The starting design is a nanobody that lies against helices and strands of its target, a bacterial ABM domain-containing protein, using framework residues as well as its CDR loops.

Target: MEHKVFVYVWEFIVKRAKQKDFEKAYGPQGEWVKLFSQGKGYLGTELHQDQVNPRRYITIDYWRSRQDRDTFRSTFAHEFQRLDALCESFTVQEKFLGDFDCFTNRLPSCQ

Starting nanobody: DVQLQASGGGSVQAGGSLRLSCVASQNVFSNNPAGWYRQVPGSQRERVALIDPEEAYYAGSVEGRFTISRDNAKNSIYLQMNNLKPEDSAVYYCRAAVGELYWGQGTQVTVSS

Modelled complex:
């Protein structure tokens, strides 16, 4: 069974002294995942660390649809902005790499 | 209630310079992260420069050409933009992060070739 999901991809260069704080906030058990998990249609987040430059990270956020993410952003706008403000000082650079349709052959169990 | 007011945008030929200013209604820039963002229509708003608290950080595309600075006595931050390129054309927003995010109104920068 084919599944189409919506993804956002961000790149970060993290301040040397803030890597632990960044990984805690952006990691799979972090505050961003906790906030996103309140949104209908949130599917998960991956945090990738570059093997060559360990201060470079990619996040991939998975949503059932663009509309679900847009609804989350409007519904939780205040909480989103507060967390964004707390995290602003962790990074040297932030870059939006794009949004994508992710076509996957991953199946739900038995369906 | 904190208000930020950005100014200094305009039209300039490639290779030219502009200086953006952002004045806050309160002392929000002292000892807090502050920065400049830009947005092209249809795109995400992206960080161009950050000063935090005394160190400056830049997007790779503008490093060496742009300089952020702060004047705490005037509750202001600035962005000196040199050697401007057409791809620098965008609406520029200033931002302060003091528990919450405060945004300025945008100022348009247009760089013609």

Numbering runs sequentially along each chain and follows no antibody scheme. Structures and changes in binding are computed here, and none has been checked by experiment.

The target's helical residue E88 is surrounded by the binder's P33, Y37, R47, L50 and R95. On one side, CDR3 follows the target's helices from H78 to A85. On the other, CDR2 and the framework reach the target's K15 and the strand running through V92 to F96. Each variant is compared with the parent, the best design so far, and substitutions are always in the binder.

L101W is strongly disfavored by the calculation. The CDR3 leucine rests against the target's Q81, D84 and A85, and with tryptophan the complex cannot be modelled reliably. The indole may be too bulky for this helical surface.

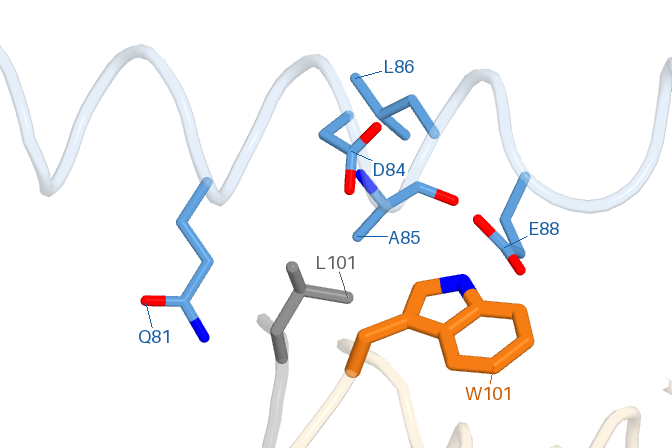
L101W near target Q81, D84 and A85, with the old side chain gray, the new one orange and target residues blue. These views use one predicted model apiece and draw its polar contacts as dashes; the text counts only contacts that most of the models share.

Y57V is predicted to bind far worse. In CDR2, the tyrosine lies against the target's K15 and V92, while the variant has no dependable placement. Valine is hydrophobic but probably too short to cover both partners.

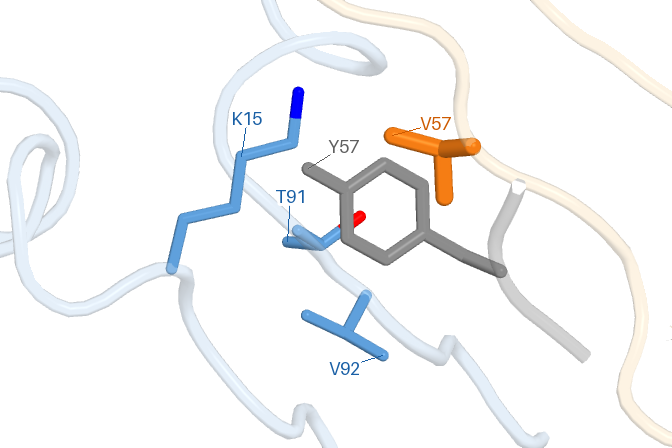
Y57V with target K15, T91 and V92.

The calculation heavily disfavors R95S+L101D, and the binding mode becomes uncertain. Serine removes the CDR3 arginine's salt bridges to the target's D84 and E88, and aspartate brings a negative charge near those same acids. Either could be responsible.

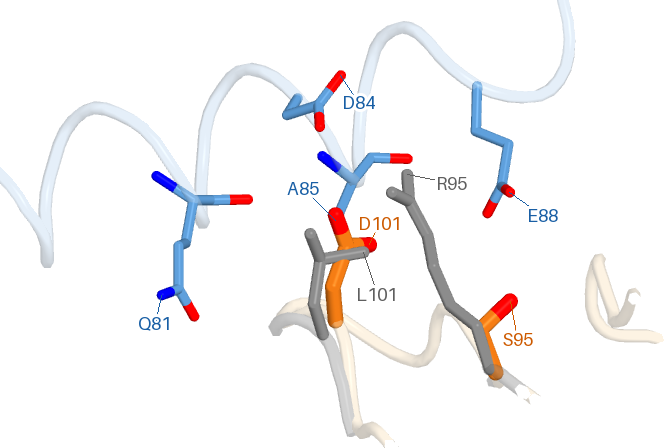
R95S+L101D laid onto the parent's pose, with target Q81, D84, A85 and E88.

For P33A+E100L, predicted binding is much worse. The parent's CDR1 proline touches the target's E88, and its CDR3 glutamate hydrogen bonds to the target's H78, which leucine cannot do. With no trustworthy model of the variant, the two effects cannot be separated.

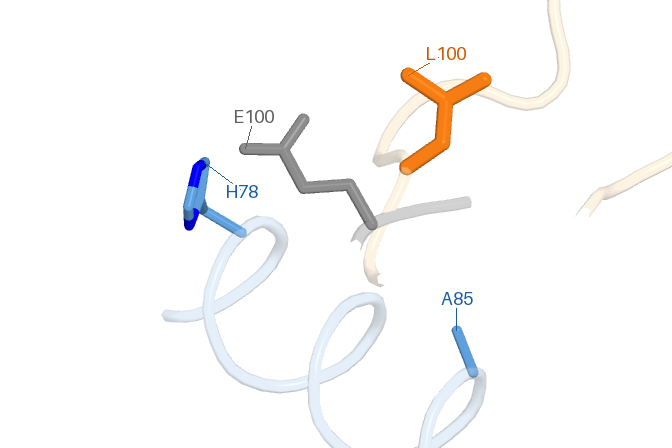
E100L with target H78 and A85.

Y57W is also predicted to bind far worse. Tryptophan keeps an aromatic ring where tyrosine meets the target's K15 and V92, yet yields no reliable complex. Aromatic character alone seems insufficient, so ring shape or the hydroxyl may matter.

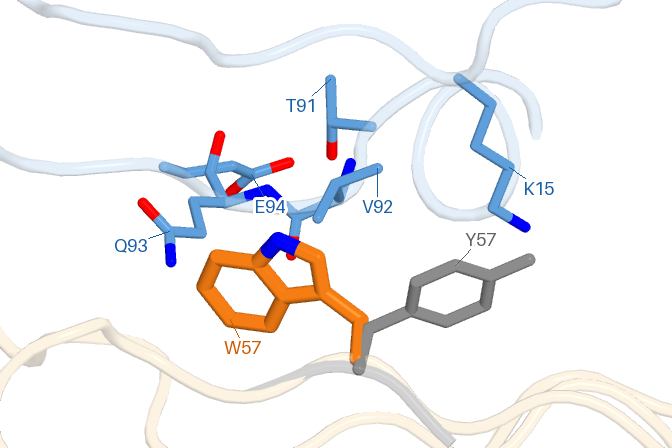
Y57W laid onto the parent's pose, with target K15, V92 and neighbors.

L50T+D52F+A59Y, all in CDR2, is sharply disfavored by the calculation. It shortens the side chain resting on the target's E88, removes the salt bridge to the target's K15, and enlarges a residue that only grazes the target's Q93. The variant's placement is uncertain, and no single cause can be assigned.

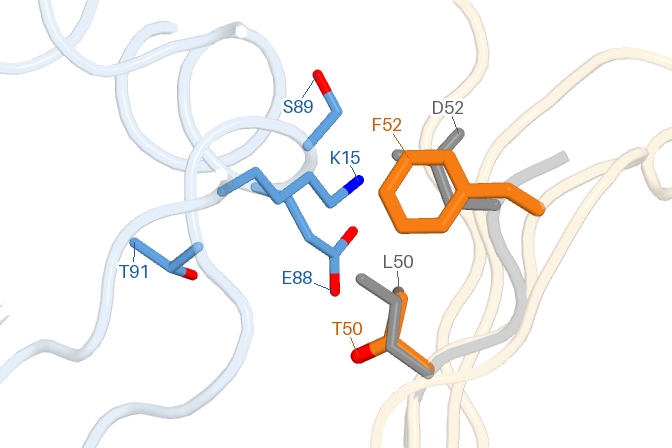
L50T and D52F laid onto the parent's pose, with target K15, E88 and S89.

E100I+L101V leaves predicted binding about the same. Isoleucine trades the hydrogen bond to the target's H78 for packing against R82, and valine keeps only the target's A85 among leucine's partners. The binder's R95 adds packing on the target's E88, so gains may offset losses. The parent stays.

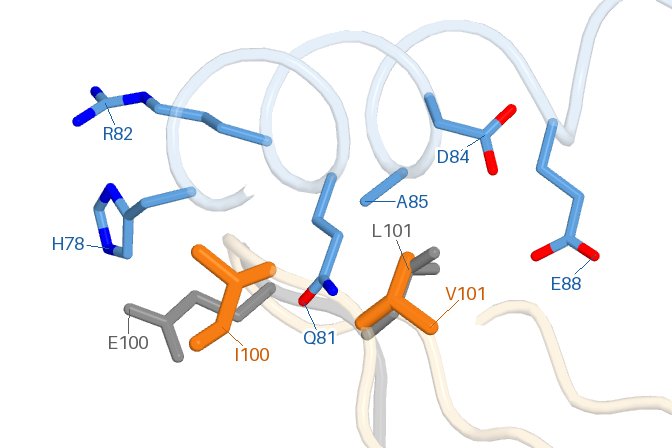
E100I+L101V with target H78, Q81, R82 and A85.

P53G is favored by the calculation and becomes the parent. Neither residue at this CDR2 position makes a lasting contact with the target. Elsewhere, the binder's R47 gains a salt bridge to the target's E88 and A97 packs against that same glutamate, while L101 loosens from the target's Q81 and A85. A more flexible loop may let the nanobody settle differently, though the contacts do not establish this.

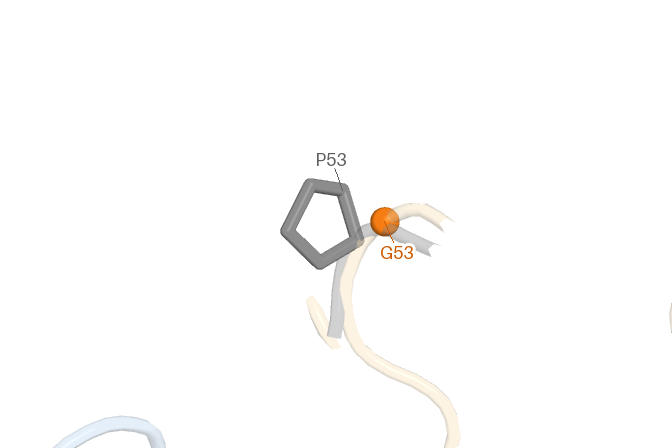
P53G, with no target residue close enough to draw.

On this new parent, L101A is predicted to bind worse. Leucine now only brushes the target's Q81, and alanine brushes Q81 and A85. That small difference explains little, although the binder's E100 also loses its packing on the target's H78.

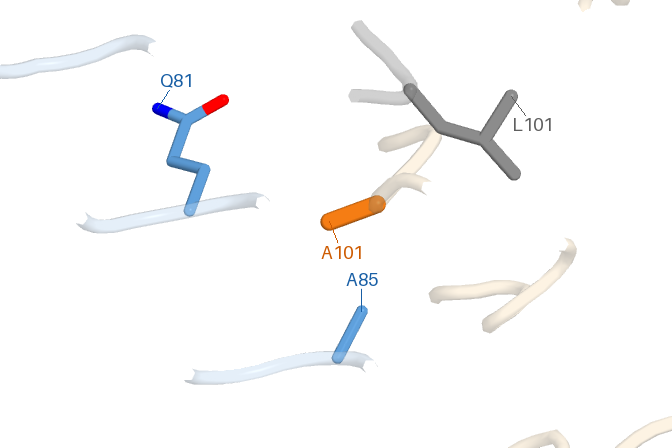
L101A with target Q81 and A85.

R95K+L101A is predicted to bind better, and both substitutions are carried forward. Lysine keeps the salt bridges to the target's D84 and E88 and also packs on E88. The backbone of A101 now hydrogen bonds to that of the target's Q81. The binder's D52 gains a hydrogen bond to the target's S89, and its P33 and E100 gain packing on the target's E88 and Q81, although E100 loses packing on H78. Since L101A alone is disfavored, lysine makes the difference in this background, perhaps because its slimmer tip lets CDR3 sit closer.

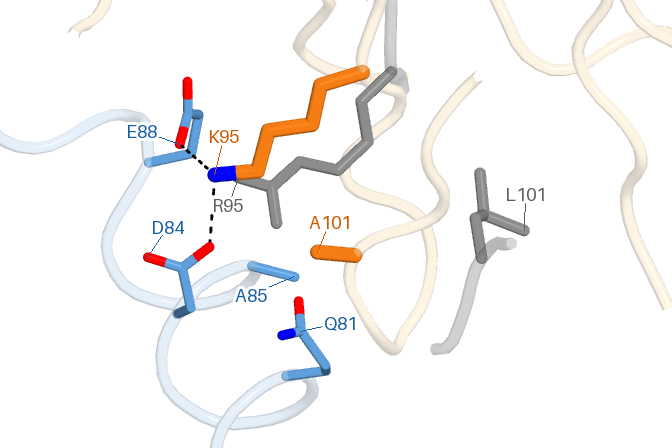
R95K+L101A with target Q81, D84, A85 and E88.

The calculation strongly disfavors Y57R. Arginine would put a positive charge beside the target's K15 in place of the tyrosine ring, and no convincing complex emerges. Repulsion may contribute, but the valine and tryptophan results suggest a broader need for tyrosine's particular fit.

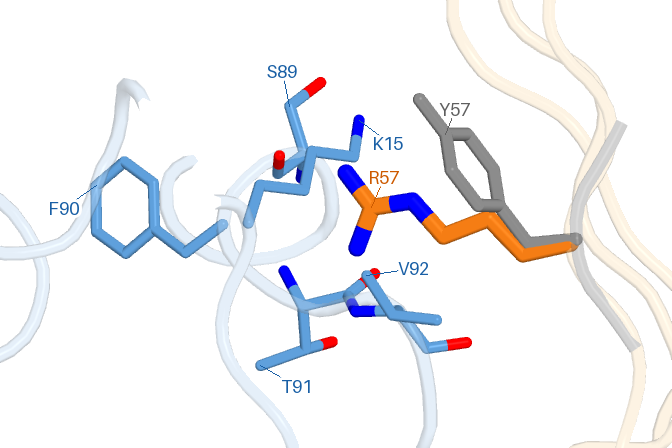
Y57R laid onto the parent's pose, with target K15, V92 and neighbors.

G99A makes no appreciable difference to predicted binding, and glycine is retained. Both residues merely skim the target's R82 and A85, so an extra methyl at this CDR3 position seems to have little to engage.

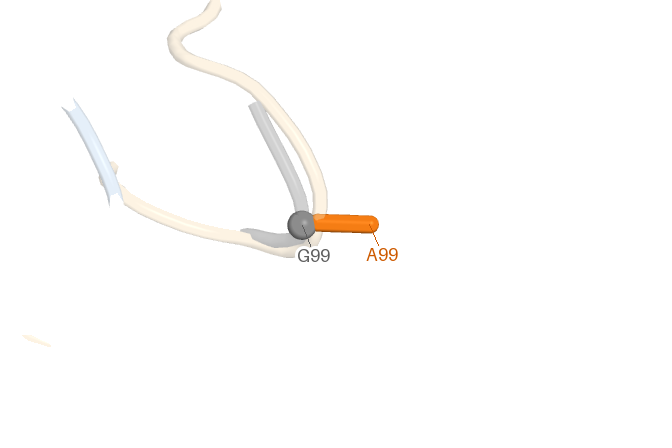
G99A, with no target residue close enough to draw.

With P33S, the nanobody is predicted to bind worse. Serine still touches the target's E88, but the binder's D52 loses its hydrogen bond to the target's S89. Proline's rigidity may help position the neighboring loop.

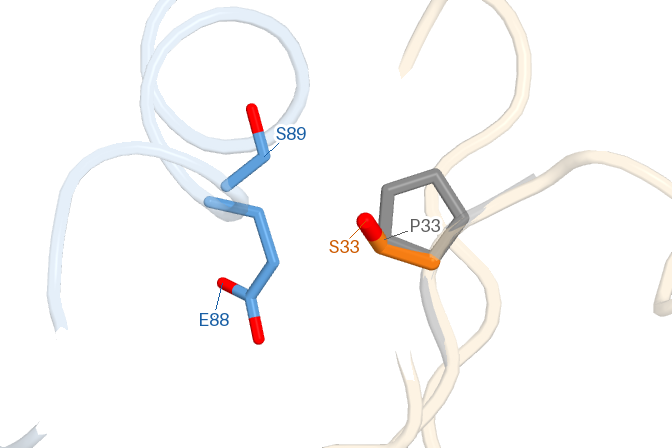
P33S with target E88 and S89.

P33T+A59H+A101Y is heavily disfavored by the calculation and gives no reliable structure. It replaces the proline on the target's E88, adds bulk near the target's Q93, and puts a large ring where alanine sits close to the target's Q81. Crowding at binder position 101 would echo the tryptophan result, but is not isolated here.

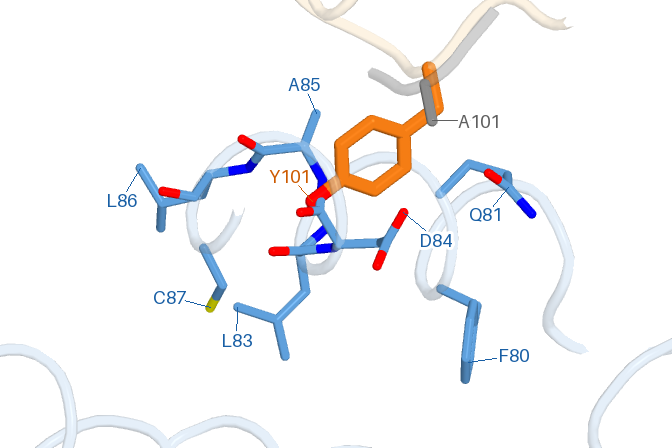
A101Y laid onto the parent's pose, with target Q81, D84, A85 and neighbors.

Predicted binding is far worse for L50I+D52H, whose placement is uncertain. Isoleucine alters the branching next to the target's E88. Histidine gives up the negative charge with which aspartate pairs with the target's K15, a plausible but unproven cause.

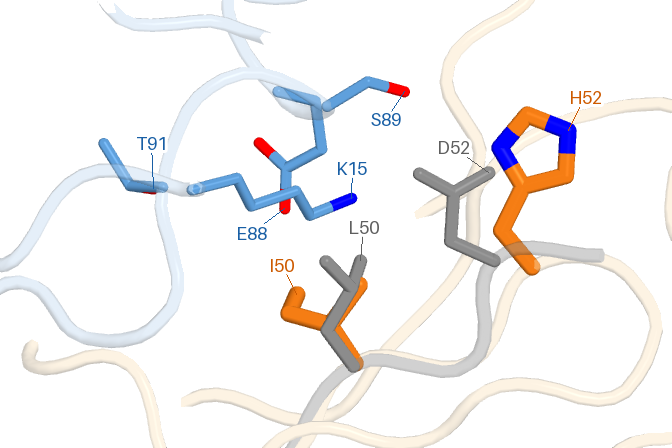
L50I+D52H laid onto the parent's pose, with target K15, E88 and S89.

K95E+E100Y is strongly disfavored by the calculation. Glutamate reverses the charge facing the target's D84 and E88, and tyrosine adds bulk beside the target's H78, Q81 and R82. No dependable complex results. Charge repulsion is a natural explanation, though the ring may contribute.

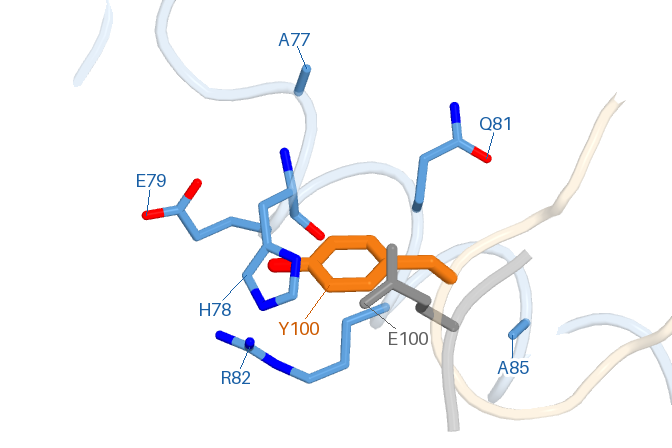
E100Y laid onto the parent's pose, with target H78, Q81, R82 and neighbors.

L50I+Y58F+E100I is predicted to bind worse. I50 still contacts the target's E88, and F58 in CDR2 keeps the backbone hydrogen bond to the target's Q93. I100 packs along the target's H78, Q81 and R82 but cannot hydrogen bond to H78, and the binder's framework E46 loses contact with the target's F96. The complex remains well defined with I50, which points toward D52H as the more disruptive member of the earlier pair.

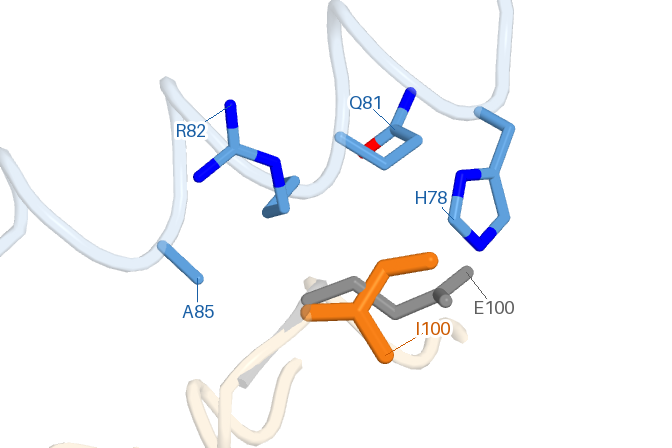
E100I with target H78, Q81 and R82.

Y57D+K95R+G99Q is predicted to bind much worse, with no reliable placement. It removes the ring on the target's K15 and V92, restores arginine opposite D84 and E88, and lengthens a residue at the edge of the contact. Tyrosine's loss is the leading suspect given the single substitutions there, but the others may share the cost.

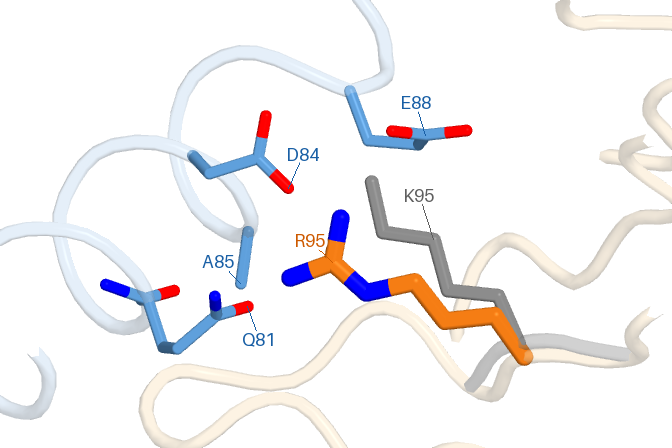
K95R laid onto the parent's pose, with target Q81, D84, A85 and E88.

The calculation favors Y58F+G99D+E100T, which is carried forward. F58 keeps the hydrogen bond to the target's Q93, a backbone interaction that needs no hydroxyl. D99 only grazes the target's R82, while T100 packs against R82 and gives up glutamate's contacts with H78 and Q81. Moving the negative charge might suit the target's arginine, but no salt bridge appears. The contacts do not explain the gain, and no one substitution can be credited.

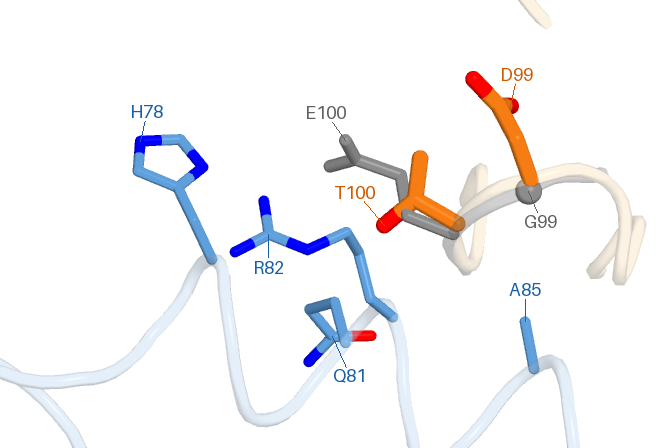
G99D and E100T with target H78, Q81, R82 and A85.

This variant is the best overall. It carries P53G+Y58F+R95K+G99D+E100T+A101 in place of the starting residues, the alanine coming from L101A. It is predicted to bind far better than the starting design, with a confidently modelled interface.

Final nanobody: DVQLQASGGGSVQAGGSLRLSCVASQNVFSNNPAGWYRQVPGSQRERVALIDGEEAYFAGSVEGRFTISRDNAKNSIYLQMNNLKPEDSAVYYCKAAVDTAYWGQGTQVTVSS

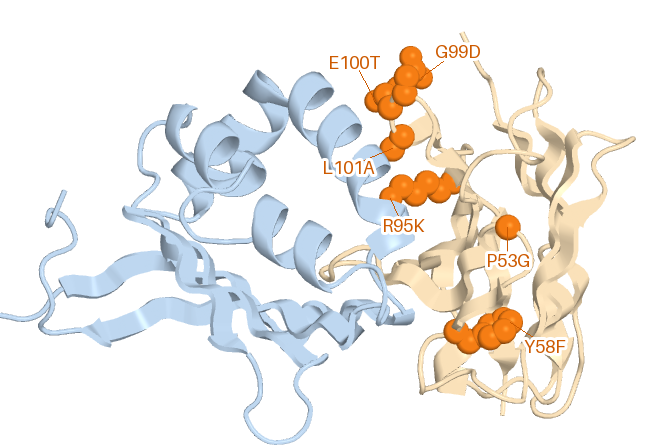
The final complex, with the target pale blue, the binder pale orange and side chains that differ from the start as orange spheres.

The predictions favor a binder built around the target's acidic D84 and E88. Binder position 95 should be positive, with lysine preferred when alanine at 101 lies against the target's Q81. The binder's P33, L50 and A97 pack around the target's E88, and Y37 hydrogen bonds to it. The binder's R47, never varied here, bridges the target's E88 and E94 and bonds to the nearby backbone. At the target's K15, the predictions favor keeping aspartate at binder position 52 and tyrosine at 57, the latter also covering the target's V92.

There is more freedom at binder position 58, whose hydrogen bond comes from the backbone, and at 99 and 100, where the best design has aspartate and threonine near the target's R82. Glycine is favored over proline at binder position 53, away from direct contact. The changes to avoid, by these predictions, are replacing the binder's Y57 or P33 and placing large rings at 101. Losing the charge at 52 or 95 also looks costly, although that evidence comes only from combined substitutions.